Student: The target is a DUF2288 domain-containing protein from Geobacteraceae: MSAIKEELATKIDSTDWLSLRAHLERGGVIIVDPMLDLAEVGAAVANDEVKTVERWLLSGLLSKPSAEQIQAWDAESGKSFLCLIVSPYVLAQEERPVKG

The starting antibody Fv is: VH: DVQLQESGPSLVKPSQTLSLTCSVTGDSVTNYILSWIRKFPGNRLEYMGYVTFDGGPNYNPSLKSRISITRDTSKNQYYLDLNSVTTEDTATYYCANLVQRYWGQGTLVTVSA VL: DIVLTQSPATLSVTPGNSVSLSCRASQSVDFFLHWYQQKSHESPRLLIKYSLFLESGIPSRFRGRGRGTRFRLSINSVETEDFGMYFCQQLYGFTLTFGGGTKLEIK

The predicted pose of the binder on its target:
Amino acid sequence: MSAIKEELATKIDSTDWLSLRAHLERGGVIIVDPMLDLAEVGAAVANDEVKTVERWLLSGLLSKPSAEQIQAWDAESGKSFLCLIVSPYVLAQEERPVKG
Amino acid sequence: DVQLQESGPSLVKPSQTLSLTCSVTGDSVTNYILSWIRKFPGNRLEYMGYVTFDGGPNYNPSLKSRISITRDTSKNQYYLDLNSVTTEDTATYYCANLVQRYWGQGTLVTVSA
Amino acid sequence: DIVLTQSPATLSVTPGNSVSLSCRASQSVDFFLHWYQQKSHESPRLLIKYSLFLESGIPSRFRGRGRGTRFRLSINSVETEDFGMYFCQQLYGFTLTFGGGTKLEIK
Repeated sequence: MSAIKEELATKIDSTDWLSLRAHLERGGVIIVDPMLDLAEVGAAVANDEVKTVERWLLSGLLSKPSAEQIQAWDAESGKSFLCLIVSPYVLAQEERPVKG
Repeated sequence: DVQLQESGPSLVKPSQTLSLTCSVTGDSVTNYILSWIRKFPGNRLEYMGYVTFDGGPNYNPSLKSRISITRDTSKNQYYLDLNSVTTEDTATYYCANLVQRYWGQGTLVTVSA
Repeated sequence: DIVLTQSPATLSVTPGNSVSLSCRASQSVDFFLHWYQQKSHESPRLLIKYSLFLESGIPSRFRGRGRGTRFRLSINSVETEDFGMYFCQQLYGFTLTFGGGTKLEIK
């Protein structure tokens, strides 16, 4: 586990959809599939690991929000995301159930 | 909600360029990695290439000397040009998004004299 | 290129029975493998993404498993609507490739 991954993990924060939606209009929001570790994705982006990021994009594990997703999230009450800012990108992952 | 539709000629002569258009409705082409895939007689599928969010292409190496994939964000379309075709390029051509969730209906292109 | 070998080429089954389709990769693709169904005169339909995960709207009688080089698609209690072609696709390499397909037909 890299030092940069550990640092980024401390910067992950929960954000409601309305706040994320406002940022969406500026571009740079990337949706991270639940199968991936958000801090690991952040580290790969921060370290400019071009081939790794391209593989995730091509396979669909990273994506831009689709119009269909935005419509569904607009209709959900209380929708939230885990977010990690790696400028100029906002990496957003749908929040999993709270651990007991 | 998102729809993809292929258009273009159904018949192309050998040595000519095959040109197809994919029209996208329901969302912007800039939100997707969009690809061209073809199905040969006999059911073999071949991934031809894709265009990234910023419009940069990536091509199957077997086609890279003959293929061009481009897009026009103002028309919300992306395009396939395949040069110097032969009868072996006869196939059904599909446009599709990255995870293959949305596929066009496909268009059969026959290459013959 | 990463070659995907599907077997068998044709599988005949009586509705109600269960089947399993195989896809073998020439090198590891980790979990980056999708399964598609294609019926006559239709576009391919995504069934299973990333080897394991059922796509929204796909019946639970479809199940995927495998990681690395060996993958299987199971259909429990085949229904008449399930007959058609099944393809695996790898998304690990930058040149994406498909398997040759398995035709599922009525016995």

How does it sit?

Tutor: The structures and the effects of every swap are predictions, not measurements. Numbering runs sequentially along each chain; binder residues are marked heavy or light, and the rest are the target's.

The Fv covers a helix running through Glu54 to Ser59, the following loop and the next helix's start. Heavy Ile33 and Phe53 touch Leu57, while heavy Tyr50 and Leu98 meet Leu58. Light-chain aromatics gather around Met35, Arg55, Ser59 and Leu61, and heavy Arg101 forms a salt bridge with Glu68.

Student: What does light F32I + Y92T do?

Tutor: Computed binding drops sharply, and the variant has no reliable placement. Light Phe32 lies against Arg55, Ser59 and Leu61 in the parent sequence, and light Tyr92 against Arg55. Smaller, branched side chains probably cover this surface poorly.

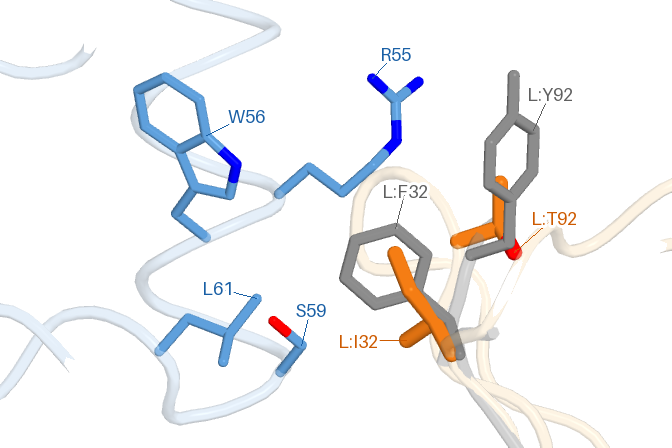
Light F32I + Y92T overlaid on the parent's pose near target Arg55, Trp56, Ser59 and Leu61, with old side chains gray, new ones orange and target residues blue. The close-ups each come from a single predicted structure, whose polar contacts are dashed; the text follows the consensus of the predictions, so the two can differ.

Student: And heavy T30L + Y102F with light Y50Q?

Tutor: It ranks far lower, with its position uncertain. Heavy Phe102 lacks the hydroxyl for a hydrogen bond to Glu68. Light Gln50 replaces a ring that covers Met35 and Leu61 and bonds to the target backbone. Either could matter, as could changing heavy Thr30 beside Lys64.

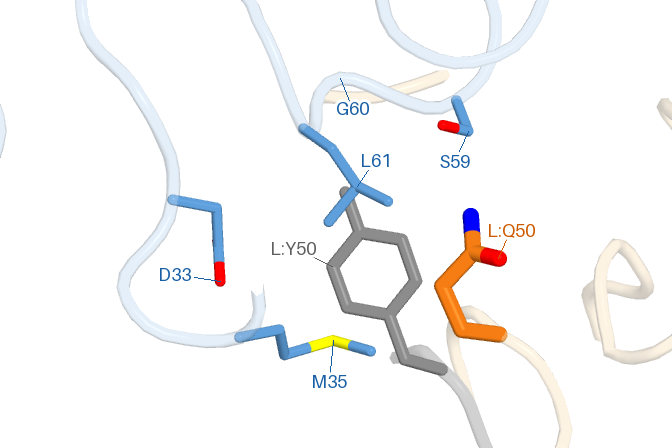
Light Y50Q near target Met35, Ser59, Gly60 and Leu61.

Student: What about heavy D27S + L98V?

Tutor: Computed binding falls steeply, leaving no dependable pose. Heavy Asp27 normally bonds to Ala67's backbone and heavy Leu98 touches Leu58; the shorter replacements may not reach.

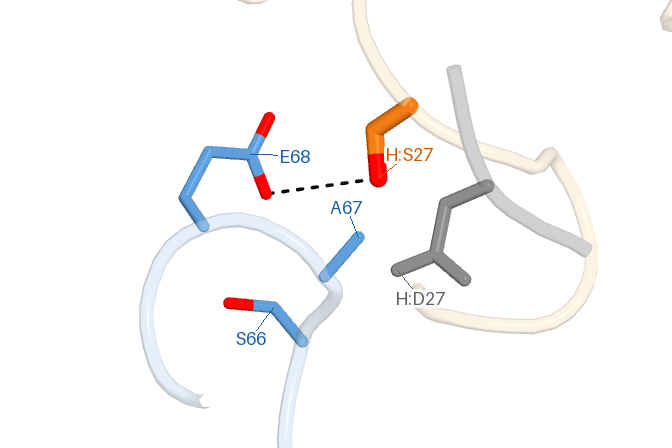
Heavy D27S near target Ser66, Ala67 and Glu68.

Student: Light F53E + L91M + Y92T?

Tutor: That ranks much lower, without a settled pose. It puts a charge where light Phe53 meets nonpolar Met35, alters light Leu91 against Ser59, and again removes the ring beside Arg55. Their effects cannot be separated.

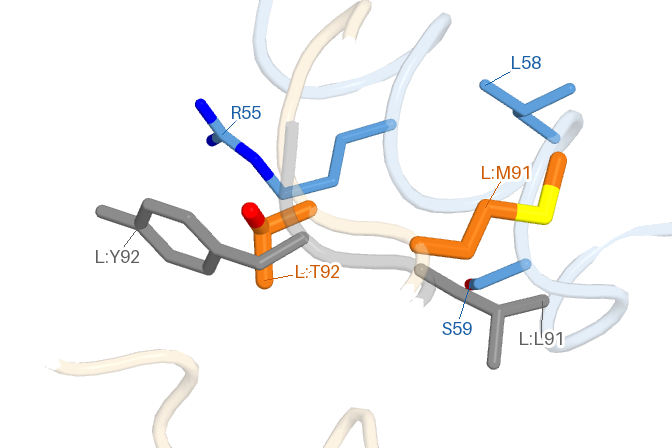
Light L91M + Y92T overlaid on the parent's pose near target Arg55, Leu58 and Ser59.

Student: Heavy Y32N with light L91A?

Tutor: Computed binding goes down a long way, and placement is unclear. Heavy Tyr32 rests on Ser66 and light Leu91 on Ser59, so shrinking them may leave gaps.

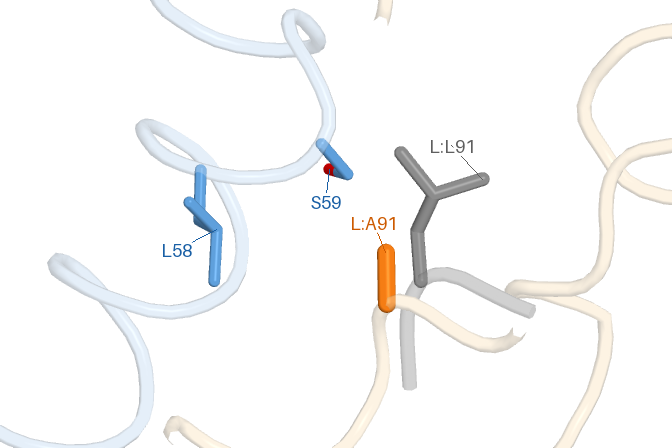
Light L91A near target Leu58 and Ser59.

Student: Heavy F53W + Q100R with light Y92W?

Tutor: This ranks higher and becomes the parent sequence. Heavy Trp53 keeps Leu57 and Lys64 while its larger ring also reaches Ile30 and Ser63. Heavy Arg100 bonds to Gln69, where glutamine had no steady contact. Light Trp92 preserves the packing and backbone hydrogen bond with Arg55. Extra reach plausibly helps, although heavy Tyr32 leaves Ser66 and heavy Asp1 comes near the like-charged Glu68.

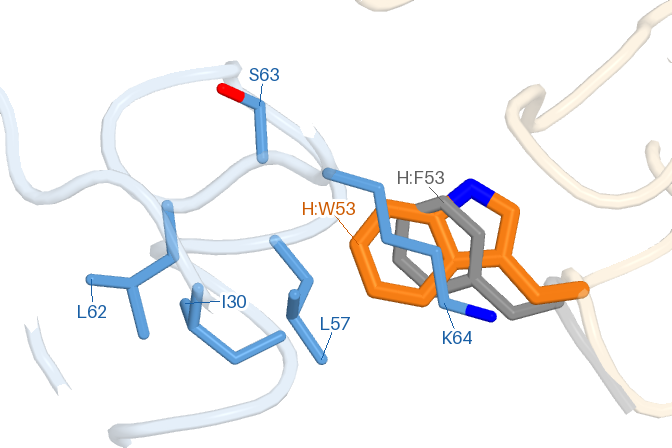
Heavy F53W near target Ile30, Leu57, Ser63 and Lys64.

Student: Heavy T52F + V99S with light F94T?

Tutor: Computed binding is far lower, with no trustworthy pose. Heavy Thr52 has no lasting contact to lose, but heavy Val99 touches Gly60, and light Phe94 spans Lys51, Glu54 and Arg55. Threonine may be too small to replace that ring.

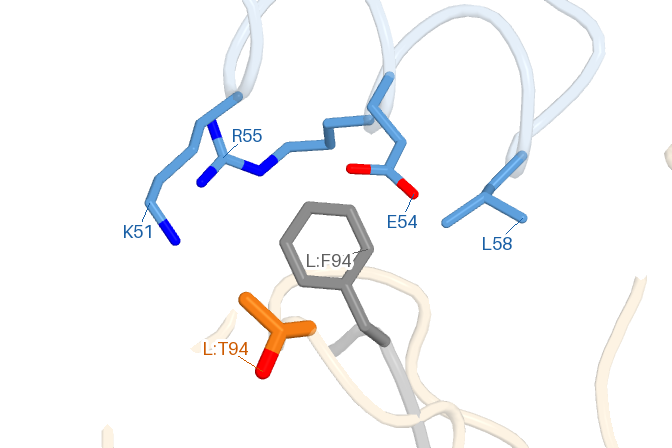
Light F94T near target Lys51, Glu54, Arg55 and Leu58.

Student: Heavy Y32N + V99S with light S51A?

Tutor: Computed binding goes up, and all three carry forward. Heavy Ser99 trades packing on Gly60 for glancing contact from Leu57 to Gly60; the other two positions stay off the target. Heavy Tyr50 now packs against Glu54 and heavy Arg100 against Ser66, while heavy Asp27 loses its hold on Ala67. These shifts don't clearly explain the gain. Still, two of these swaps appeared in lower-ranking variants, so context matters.

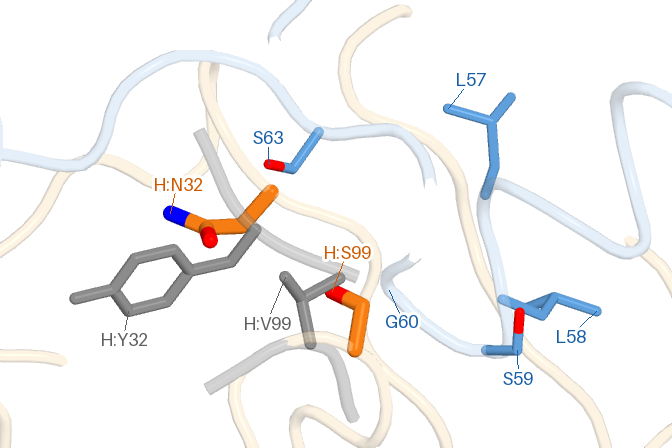
Heavy V99S + Y32N with target Leu57 through Gly60 and Ser63.

Student: Heavy G26S + N31S + N58V?

Tutor: It ranks far lower and cannot be placed with confidence. The original residues only graze Ala67, Lys64 and Glu54 respectively, so contacts explain little. Replacing glycine might restrict the loop's shape.

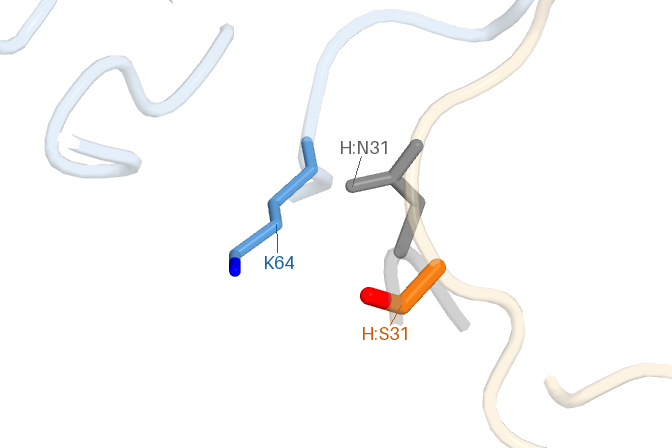
Heavy N31S overlaid on the parent's pose near target Lys64.

Student: Heavy T30K + R100A?

Tutor: Down goes computed binding, by a wide margin, with the pose unresolved. Heavy Arg100 bonds to Lys64's backbone and lies against Ser66, which alanine is unlikely to reproduce. Heavy Thr30 bonds to Lys64 through its own backbone, and lysine there brings like charges together.

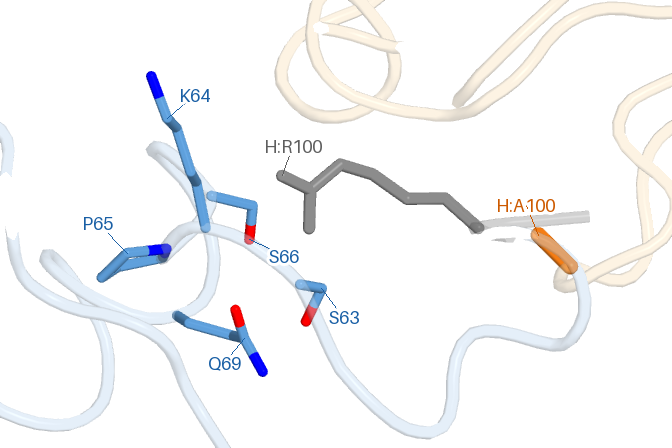
Heavy R100A near target Ser63 through Ser66 and Gln69.

Student: Heavy T30K with light W92Y + F94S?

Tutor: This ranks much lower. Heavy Lys30 loses the hydrogen bond and only brushes Lys64, possibly through repulsion. Light Tyr92 keeps both interactions with Arg55, while light Ser94 gives up a faint touch on Lys51. The first change is a suspect, but isn't isolated.

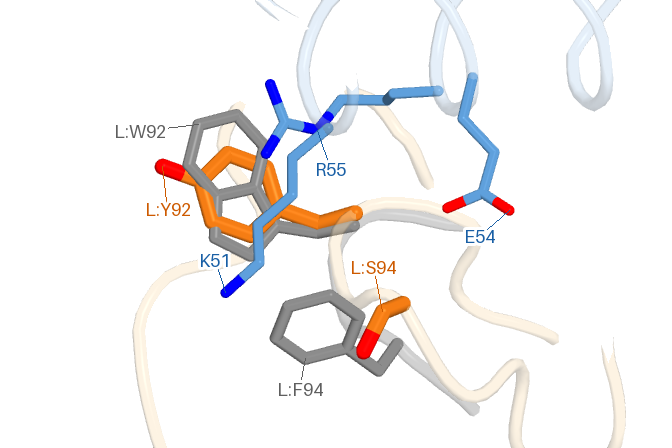
Light W92Y + F94S near target Lys51, Glu54 and Arg55.

Student: Heavy Y50R + R100I?

Tutor: Computed binding drops heavily. Heavy Arg50 still meets Leu58 but loses tyrosine's bond and packing with Glu54: an opposite charge doesn't guarantee a salt bridge. Heavy Ile100 holds neither Lys64 nor Ser66. Heavy Asp27 regains Ala67, apparently without compensating.

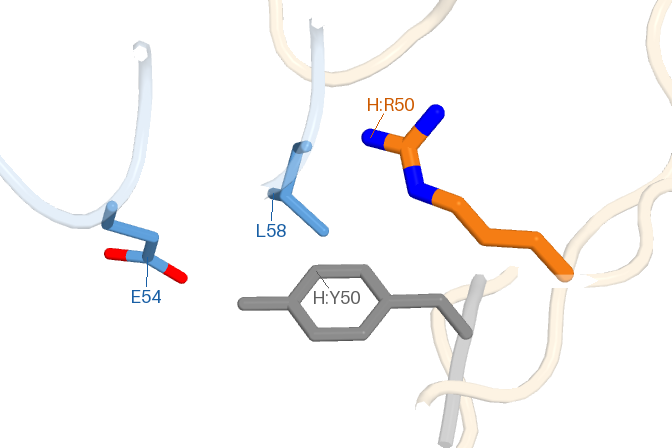
Heavy Y50R near target Glu54 and Leu58.

Student: Heavy D27R with light L91T + F94M?

Tutor: The variant ranks far lower, with no clear docking position. Of the original residues, only light Leu91 packs firmly, against Ser59. Threonine may fill that space poorly, though a charge reversal and a lost ring come with it.

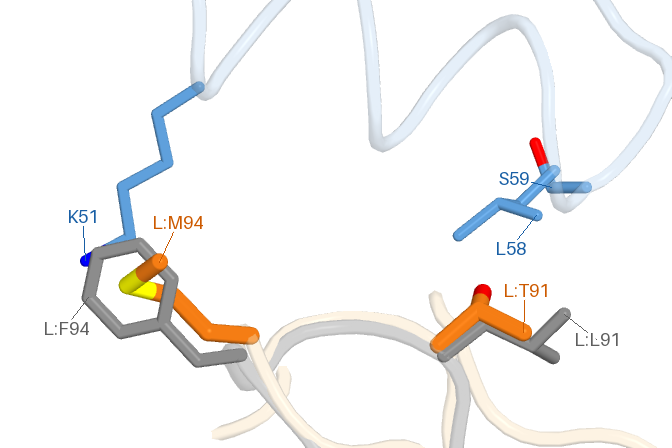
Light L91T + F94M overlaid on the parent's pose near target Lys51, Leu58 and Ser59.

Student: Heavy T52F with light T95P?

Tutor: Computed binding rises greatly, making this the parent sequence. Heavy Phe52 adds nonpolar packing on Leu57, which threonine didn't engage. Light Pro95 makes no steady contact, but may shape its loop, since its neighbours light Phe94 and Leu96 now meet Glu54 and Leu58. Heavy Asn58 also bonds to Glu54, while heavy Tyr102 releases Glu68. The two swaps share the credit.

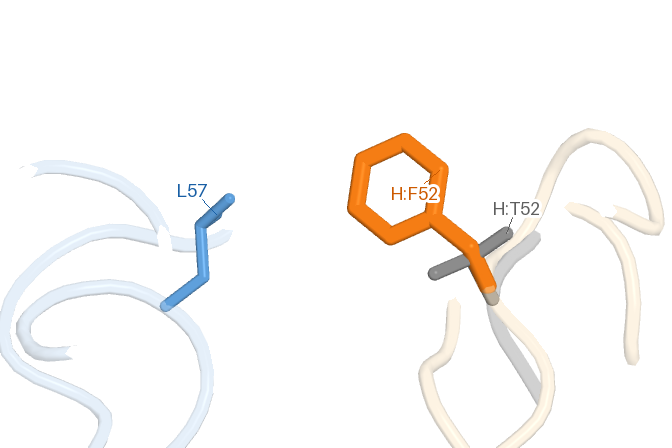
Heavy T52F beside target Leu57.

Student: Heavy S99P with light L91F + F94L?

Tutor: That ranks far lower. Light Phe91 adds contact with Leu58, but light Leu96 loses it. Heavy Pro99 skims fewer residues than serine, and light Leu94 only grazes Glu54. Heavy Asn58's bond and heavy Tyr50's packing with Glu54 also vanish, suggesting that the fit around this helix is disturbed.

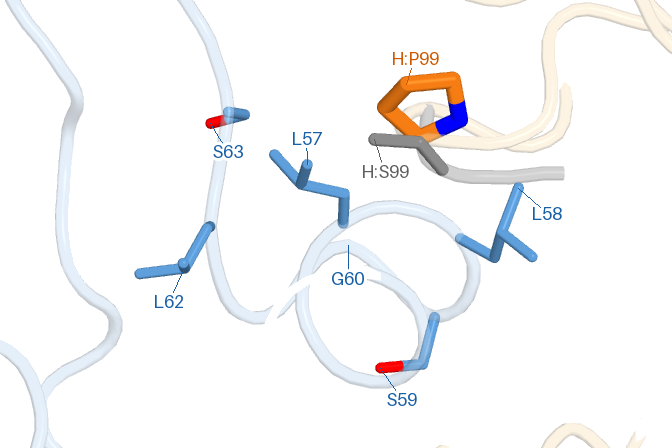
Heavy S99P near target Leu57 through Gly60, Leu62 and Ser63.

Student: Light F31Y + F32H + W92Q?

Tutor: Computed binding goes down. Light Tyr31 leaves Met35 and Leu61. Light His32 bonds to Arg55 but gives up Trp56, Ser59 and Leu61, and light Gln92 keeps only its backbone bond to Arg55. New hydrogen bonds appear elsewhere too, yet seemingly cannot replace the aromatic packing.

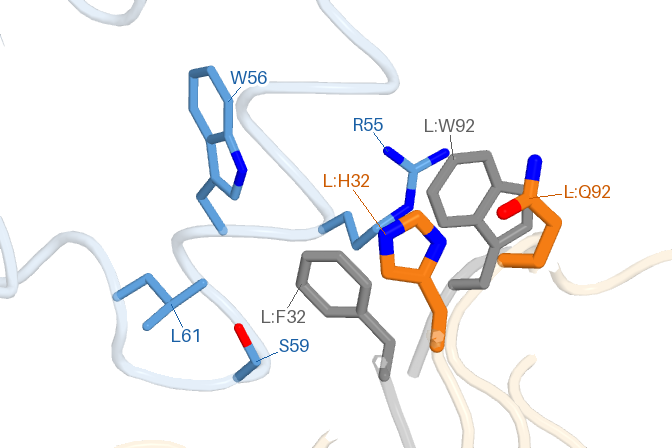
Light F32H + W92Q near target Arg55, Trp56, Ser59 and Leu61.

Student: Which design comes out best overall?

Tutor: The one carrying heavy Y32N + T52F + F53W + V99S + Q100R and light S51A + Y92W + T95P. It ranks far above the start, and its predicted interface is confident: VH: DVQLQESGPSLVKPSQTLSLTCSVTGDSVTNNILSWIRKFPGNRLEYMGYVFWDGGPNYNPSLKSRISITRDTSKNQYYLDLNSVTTEDTATYYCANLSRRYWGQGTLVTVSA VL: DIVLTQSPATLSVTPGNSVSLSCRASQSVDFFLHWYQQKSHESPRLLIKYALFLESGIPSRFRGRGRGTRFRLSINSVETEDFGMYFCQQLWGFPLTFGGGTKLEIK

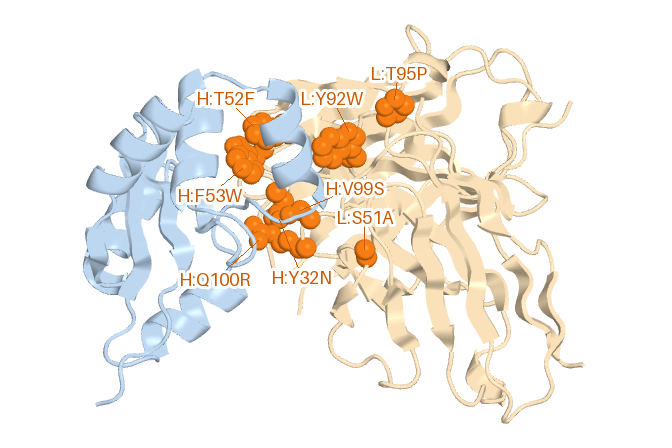
The final complex, with the target pale blue, the binder pale orange and changed side chains as orange spheres.

Student: So what does this target want?

Tutor: The predictions favor broad aromatic coverage with well-placed hydrogen bonds, though grouped swaps leave individual contributions uncertain. On the heavy chain, that means Phe52 and Trp53 over Leu57, Tyr50 and Asn58 bonding to Glu54, and the long, polar Arg100 reaching Lys64's backbone.

On the light chain, they favor Phe31, Phe32, Tyr50 and Phe53 across the Met35 and Leu61 patch, Trp92 against Arg55, Leu91 against Ser59, and Phe94 against Glu54, with Pro95 beside it.

They disfavor trading those rings for small or polar side chains, shortening heavy Arg100, and placing lysine beside Lys64. Extra hydrogen bonds are not expected to make up for lost packing.